Engineer: The target is a Bacillota thioesterase: MKEWQICHSFSMEAVLAPNIVTIWRFIMEQIEIAEYQKILERNPFCKLLGLEVTSVSEGHVQGRIPFDSRFQNMYGDYHGGALYAAADTFCGLAAITYGSYVTTIDANMQYLRAGRDTEYITYDASVIKRGRTITVVQFSCCDDKGTLINTGTFSFYSKENACPAGIFEK

The starting antibody Fv, numbered sequentially along each chain, is: VH: EVKLVESGGGLVKPGGSLKLSCAASGFDFRKFSMSWVRQSPEKRLEWVAEVQRYDSPTYYPDTVTGRFTISRDNAKNILYLEMSSLRSEDTAMYYCTRELNPYGNTHYFAYWGQGTLVTVSA VL: DILLTQSPASLSASVGETVTITCRASENIYKYLAWYQQKQGKSPQLLVYNANTLAEGVPSRFSGSGSDTQFSLKINTLQPEDFGTYYCQHDYVRPYTFGGGTKLEIK

Folding the sequences together gives this model.
Amino acid sequence: MKEWQICHSFSMEAVLAPNIVTIWRFIMEQIEIAEYQKILERNPFCKLLGLEVTSVSEGHVQGRIPFDSRFQNMYGDYHGGALYAAADTFCGLAAITYGSYVTTIDANMQYLRAGRDTEYITYDASVIKRGRTITVVQFSCCDDKGTLINTGTFSFYSKENACPAGIFEK
Amino acid sequence: EVKLVESGGGLVKPGGSLKLSCAASGFDFRKFSMSWVRQSPEKRLEWVAEVQRYDSPTYYPDTVTGRFTISRDNAKNILYLEMSSLRSEDTAMYYCTRELNPYGNTHYFAYWGQGTLVTVSA
Amino acid sequence: DILLTQSPASLSASVGETVTITCRASENIYKYLAWYQQKQGKSPQLLVYNANTLAEGVPSRFSGSGSDTQFSLKINTLQPEDFGTYYCQHDYVRPYTFGGGTKLEIK
Repeated sequence: MKEWQICHSFSMEAVLAPNIVTIWRFIMEQIEIAEYQKILERNPFCKLLGLEVTSVSEGHVQGRIPFDSRFQNMYGDYHGGALYAAADTFCGLAAITYGSYVTTIDANMQYLRAGRDTEYITYDASVIKRGRTITVVQFSCCDDKGTLINTGTFSFYSKENACPAGIFEK
Repeated sequence: EVKLVESGGGLVKPGGSLKLSCAASGFDFRKFSMSWVRQSPEKRLEWVAEVQRYDSPTYYPDTVTGRFTISRDNAKNILYLEMSSLRSEDTAMYYCTRELNPYGNTHYFAYWGQGTLVTVSA
Repeated sequence: DILLTQSPASLSASVGETVTITCRASENIYKYLAWYQQKQGKSPQLLVYNANTLAEGVPSRFSGSGSDTQFSLKINTLQPEDFGTYYCQHDYVRPYTFGGGTKLEIK
């Protein structure tokens, strides 16, 4: 299966240089998002958190966790554990884009601001090191106004079993 | 009061195209995922398209993937469904629907329009 | 895709009776099931979500139960306005699917 690039600024490219390749890449990204979303929904914890994949490409995932009153801490802000679970999940998905399921080995996370007065938190997860069996992923997350909330790094061990949603061949 | 009003249904020949609209009012439209659900003449219900809050991503079942495109205009509070390569089995009442609440992972169709009829016949 | 099998396909009952409609899922969907009522010529209306939570404004004579693969909708003390068709629907994983429906007719 061919690897497809994602066009996040598709409306801008369509105005300036519209072509069938750009439109086709957008359609293929929607298919990839749907497949990765199925992985999340079949995990009961991810389903409970309401995690949403919004972008997928090789070594890169964007997503969000919507606000939910069930996941508030005692101050009414996003619970730090919920924010961690979203980071672990989206970083894991970024590692999975290389074709194998993964398991978390290690994580470091900086809680820079409270997740307050926001309808969702967005995540951007990028692979920064792909070793033979270990993948290191860096992430940041922002509130719905673009304010940085958390940042961190996760390390994953590649499992032997292939991921059915890994259509990024390499 | 939540209101959803569909339009654009009609009679079309197989292979044809049609664009449905749903005018939404009474809620903050952009904050809710919206869906189209159709009901066949045999009264079977099928979810056929979803667009997430704000404007992406979109989701479809295999029965319509590649033929249907859902979109939303958050400035005008209008949900669209573009249908192409229509088949006789696409004959149905098409309902515009909104999810129960703007957060969490619950995709229950809490609000429904009156529906617009699409008939695909030679 | 997750198949939802409703039974019975149709049911005749008298006002005042208690009826139970069932929905079986082809795989574990935990509690992610809803029930809808559709009266003749009307759009469906949400009755129950998350298996056992009544939607706003739904009379307490309706109750949902079950989890995982087996679910039920119970209507106590059937009223004239309760006749129509009932559908189950899961929101566990896309695609979201509906049961085939149960038609509740007056005896």

Analyst: All structures and binding effects here are computed; no design has been made or tested.

Engineer: Are VH p.Tyr54Phe and VL p.Tyr30Leu predicted to disrupt association?

Analyst: No, predicted association is about the same, so the starting design remains the reference. VH Phe54 still rests against target Tyr120 but lacks the hydroxyl for hydrogen bonding to target Glu119. VL Leu30 preserves the contact with target Pro44. VH Asn105 gains a hydrogen bond to the backbone of target Leu48, perhaps compensating.

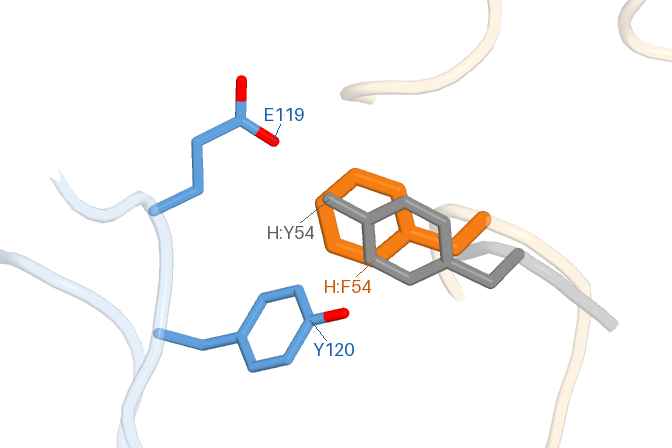
VH p.Tyr54Phe beside target Glu119 and Tyr120, with old side chains gray, new ones orange and target residues blue. Throughout, dashed lines are the polar contacts of just the one model drawn; the text goes by what most predictions agree on, which may be fewer bonds.

Engineer: By your best estimate, do VH p.Arg53Tyr and VL p.Tyr32Val strengthen, weaken or preserve binding?

Analyst: They greatly weaken it, by this estimate, leaving no reliable pose. In the reference, VH Arg53 forms a salt bridge with target Glu52, despite nearby target Arg64, and VL Tyr32 lies against target Lys47. Losing either the charge or the ring could be responsible.

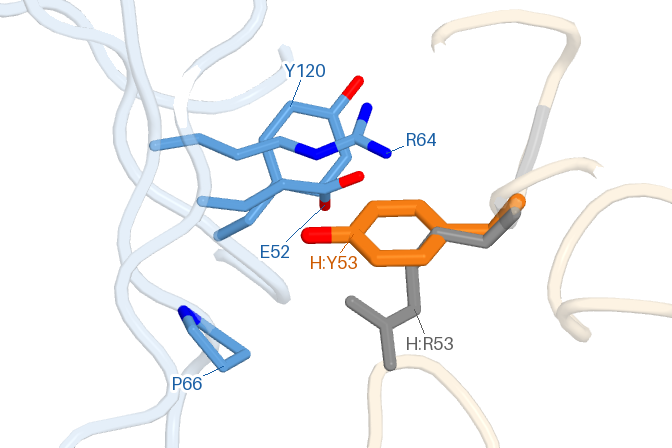
VH p.Arg53Tyr with target Glu52, Arg64, Pro66 and Tyr120.

Engineer: How should a mutant with VH p.Pro57Thr, VL p.Asp91Gln and VL p.Arg94Glu rank?

Analyst: Far below the reference in predicted binding, with its placement uncertain. VH Pro57 normally touches target Ile33, and the VL Asp91 backbone bonds to target Lys47. VL Arg94 pairs with target Glu41, so repulsion from the reversed charge is a plausible cause.

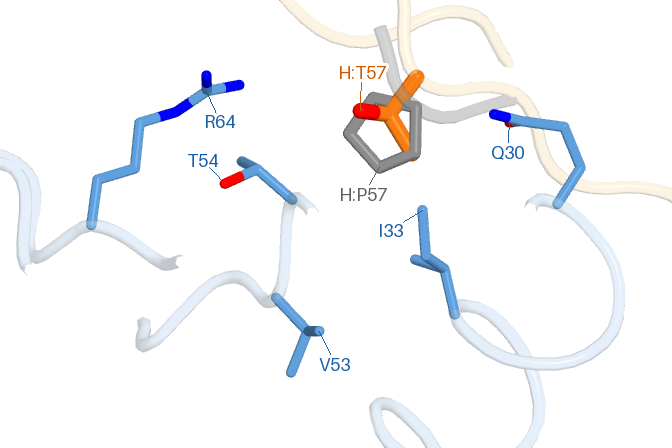
VH p.Pro57Thr overlaid on the reference pose, near target Gln30, Ile33 and Thr54.

Engineer: Briefly, what is the expected effect of VH p.Pro57Leu and VL p.Tyr92Leu?

Analyst: They are expected to enhance binding, and this mutant becomes the reference. VH Leu57 reaches target Thr54 as well as Ile33, plausibly burying more nonpolar surface. VL Leu92 gives up tyrosine's contacts with target Arg42 but retains the backbone bond to target Lys47.

Elsewhere, VH Arg30 and Asp55 gain salt bridges to target Glu119 and Arg64, respectively. VH Thr58 loses its backbone bond to target Gln30, and VH Tyr59 its contact with target Gln37. Neither substitution can be credited alone.

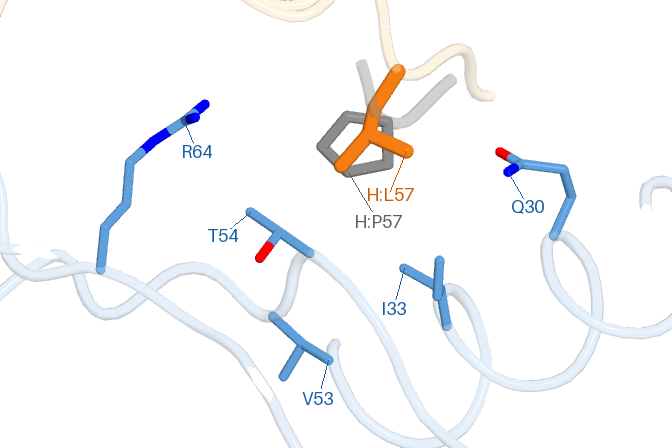
VH p.Pro57Leu with target Gln30, Ile33 and Thr54.

Engineer: Is combining VH p.Arg30Glu, p.Arg53Thr and p.Gly104Phe predicted to gain affinity?

Analyst: No, predicted affinity falls sharply and no dependable pose emerges. VH Glu30 would face target Glu119 with a like charge, and VH Thr53 cannot form the salt bridge to target Glu52. VH Gly104 only grazes target Gly50, and a ring there may not fit.

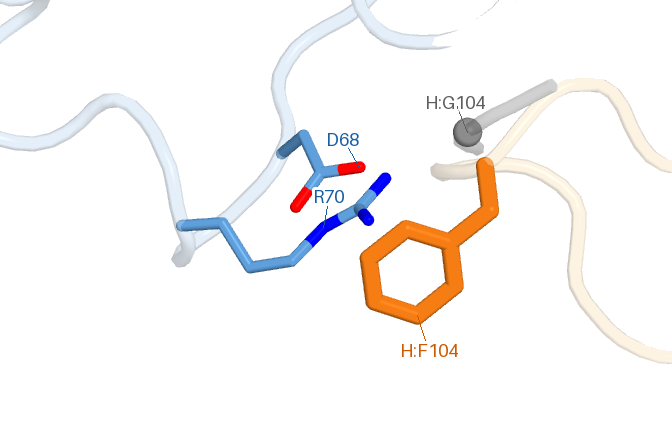
VH p.Gly104Phe superimposed on the reference pose, near target Asp68 and Arg70.

Engineer: Should we expect VH p.Asp55Asn and p.Gly104Ser to disrupt association?

Analyst: Yes, predicted association is severely disrupted, with no convincing pose. VH Asn55 lacks the charge that pairs with target Arg64. Even serine's small side chain might also disturb a loop that relies on the flexibility of VH Gly104.

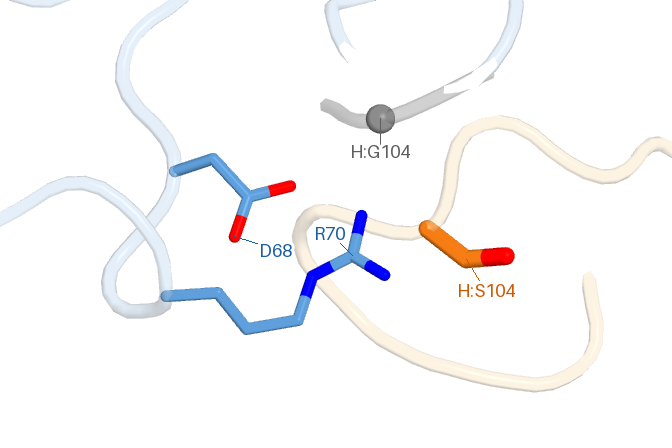
VH p.Gly104Ser with target Asp68 and Arg70.

Engineer: What is your estimate for binding with VH p.Lys31Asn and VL p.Tyr32Asp?

Analyst: Much weaker, by this estimate, and the pose is unresolved. VH Lys31 lies against target Glu119 and forms a salt bridge that asparagine cannot. VL Asp32 might attract target Lys47, but it lacks tyrosine's broad face for packing.

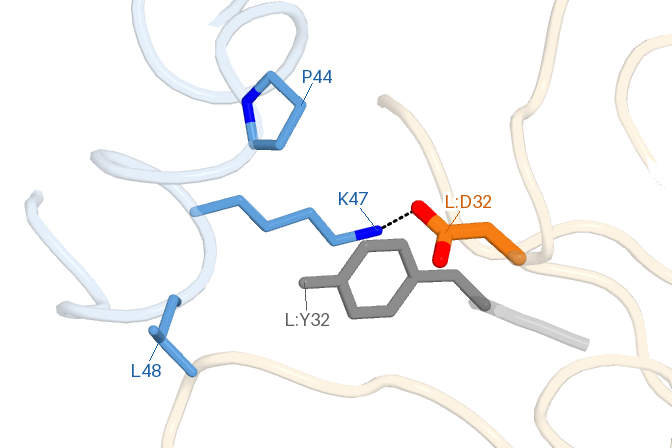
VL p.Tyr32Asp with target Pro44, Lys47 and Leu48.

Engineer: Where does the mutant with VL p.Tyr30Ser, p.Tyr32Pro and p.Val93Phe rank?

Analyst: Far below the reference in predicted binding. VL Ser30 and Pro32 no longer hold target Pro44 and Lys47, while VL Phe93 adds target Lys38 to valine's contacts with Glu41 and Arg42. The pose shifts: VH Gln52 and Arg53 find new contacts, but VH Lys31 loses its grip on target Glu119 and VH Tyr54 its hydrogen bond there. The gains apparently cannot cover the losses.

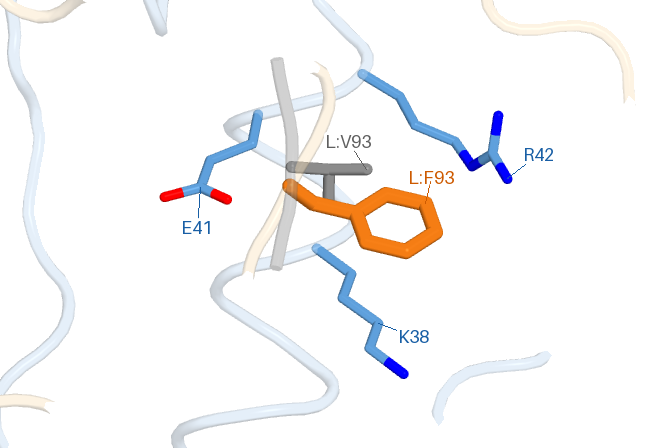
VL p.Val93Phe with target Lys38, Glu41 and Arg42.

Engineer: In short, what effect is expected from VL p.Asp91Phe and p.Val93Gly?

Analyst: They are expected to diminish binding. The antibody adopts a different pose, with both residues only brushing the target around Ala162. VL residue 91 loses its backbone bond to target Lys47, and glycine has no side chain to lay against target Glu41 and Arg42. Either change could unseat the loop.

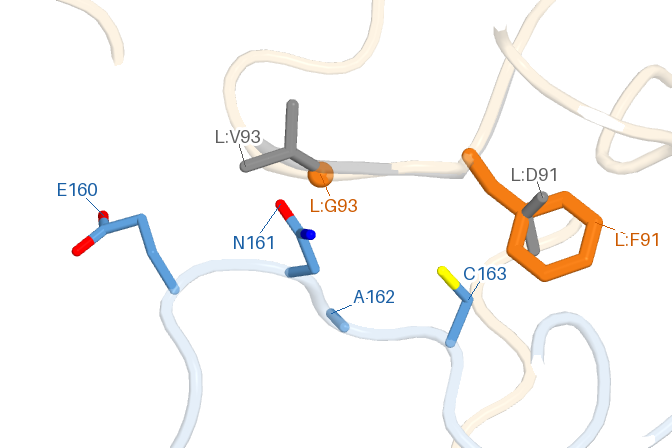
VL p.Val93Gly and p.Asp91Phe near target Glu160, Asn161 and Ala162, with the reference laid onto the new pose.

Engineer: Do VH p.Arg53His and p.Tyr59Thr raise predicted affinity?

Analyst: No, they reduce it greatly, and the model cannot settle on a pose. VH Arg53 pairs with target Glu52 and makes a backbone hydrogen bond with target Arg64; histidine is shorter and mostly neutral. VH Thr59 may also fall short of target Ala34, which tyrosine touches.

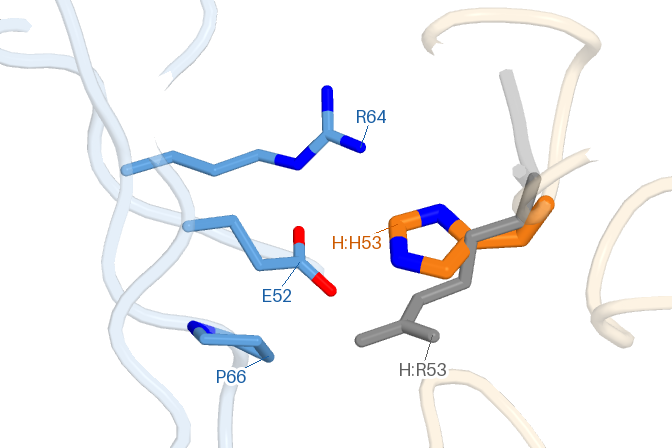
VH p.Arg53His overlaid on the reference pose, near target Glu52, Arg64 and Pro66.

Engineer: Is association predicted to suffer with VH p.Arg30Asn, VL p.Leu92Lys and VL p.Arg94Lys?

Analyst: Yes, heavily, and no trustworthy pose is predicted. VH Asn30 cannot form the salt bridge to target Glu119. VL Lys92 would bring positive charge near target Arg42 and Lys47. VL Lys94 retains its charge but may not match arginine's geometry against target Glu41.

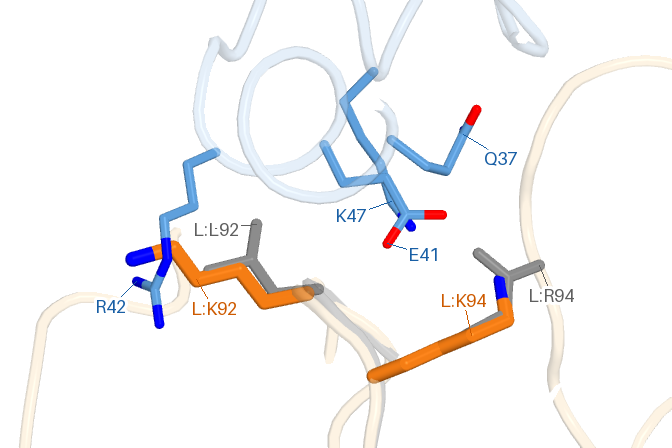
VL p.Leu92Lys and p.Arg94Lys placed on the reference pose, near target Glu41, Arg42 and Lys47.

Engineer: Would you estimate that VH p.Tyr54Phe with p.Asn105Phe strengthens, weakens or preserves binding?

Analyst: It weakens binding greatly, by this estimate, with no clear pose. VH Phe54 again cannot hydrogen bond to target Glu119, though that is tolerated in the first mutant, on a different background. Suspicion therefore leans toward VH Phe105, whose bulk could crowd the spot where asparagine makes a backbone bond with target Lys47.

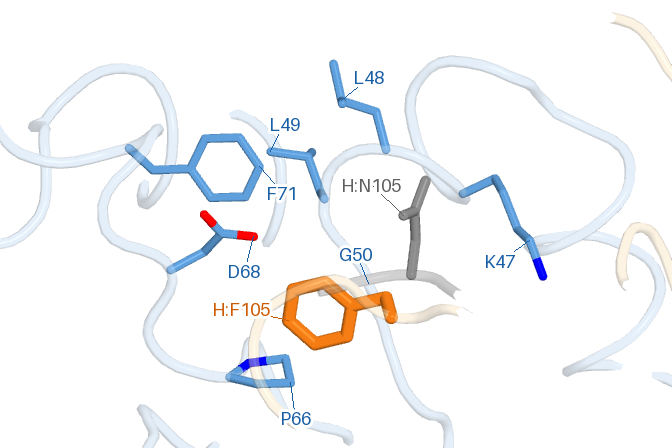
VH p.Asn105Phe superimposed on the reference pose, near target Lys47, Leu48, Gly50 and Pro66.

Engineer: How does the mutant with VH p.Gln52Leu, p.Tyr103Thr and p.Asn105Ala rank?

Analyst: Above the reference in predicted binding, so all three substitutions carry forward. VH Ala105 keeps the backbone bond to target Lys47. VH Thr103 only skims target Phe67 and Asp68, whereas tyrosine rests on Asp68, and VH residue 52 stays marginal near target Arg64. These contacts do not explain the gain.

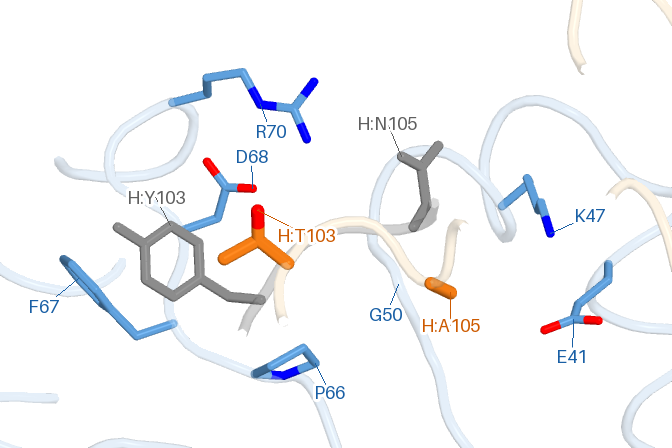
VH p.Asn105Ala and p.Tyr103Thr with target Lys47, Gly50, Phe67 and Asp68.

Engineer: What is the short answer on the expected effect of VH p.Arg53Ile and VL p.Glu27Ile?

Analyst: They are expected to diminish binding greatly, leaving the pose undetermined. Nonpolar side chains replace the partners in two salt bridges, VH Arg53 with target Glu52 and VL Glu27 with target Arg42, which probably accounts for the drop.

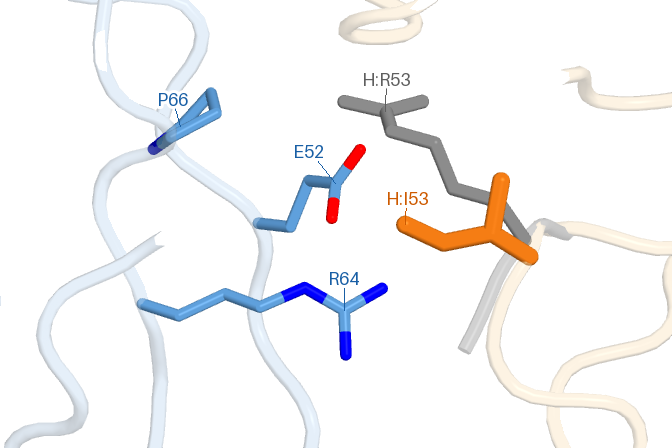
VH p.Arg53Ile overlaid on the reference pose, near target Glu52, Arg64 and Pro66.

Engineer: Are VL p.Tyr32His and p.Tyr96Trp predicted to be a gain-of-affinity pair?

Analyst: Yes, predicted affinity improves, making this the reference. VL His32 keeps a flat ring against target Lys47. VL Trp96 just reaches target Glu41 and Lys47, where tyrosine has no stable contact, and VL Arg94 regains a backbone bond to Glu41. A snugger fit may explain it, though the substitutions' shares are unknown.

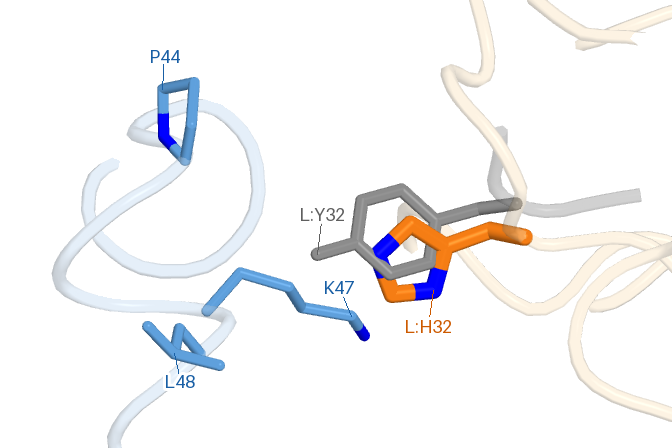
VL p.Tyr32His with target Pro44, Lys47 and Leu48.

Engineer: Which design is best overall?

Analyst: This latest one, which has a confidently modelled interface and ranks far above the start in predicted binding. It carries VH p.Gln52Leu, p.Pro57Leu, p.Tyr103Thr and p.Asn105Ala, plus VL p.Tyr32His, p.Tyr92Leu and p.Tyr96Trp.

Its sequence is: VH: EVKLVESGGGLVKPGGSLKLSCAASGFDFRKFSMSWVRQSPEKRLEWVAEVLRYDSLTYYPDTVTGRFTISRDNAKNILYLEMSSLRSEDTAMYYCTRELNPTGATHYFAYWGQGTLVTVSA VL: DILLTQSPASLSASVGETVTITCRASENIYKHLAWYQQKQGKSPQLLVYNANTLAEGVPSRFSGSGSDTQFSLKINTLQPEDFGTYYCQHDLVRPWTFGGGTKLEIK

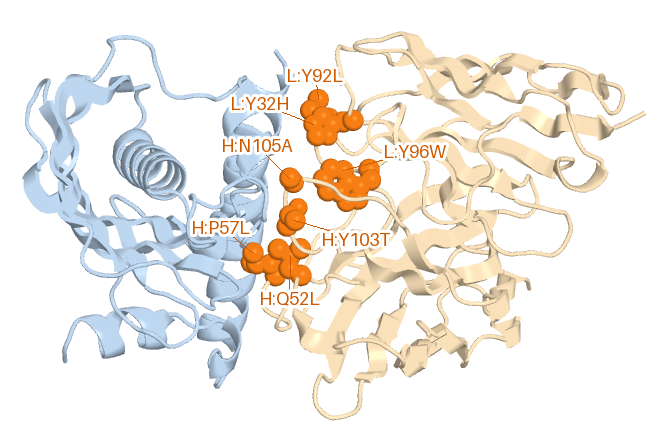
The final complex, with the target pale blue, the binder pale orange and side chains differing from the start as orange spheres.

Engineer: What does this target want from a binder?

Analyst: The predictions favor complementary charges: VH Arg30 and Lys31 for target Glu119, VH Arg53 for target Glu52, VL Arg94 for target Glu41, and VL Glu27 for target Arg42. They favor a ring at VL 32 against target Lys47, with backbone bonds from VL 91 and 92 holding that lysine. Leucine at VH 57 suits target Ile33, and valine at VL 93 suits target Glu41 and Arg42.

They disfavor removing or reversing those charges, neutralizing VH Asp55, replacing VH Gly104, adding bulk at VH 105, or losing the ring at VL 32. Every mutant combines substitutions, so each single-position preference remains an inference.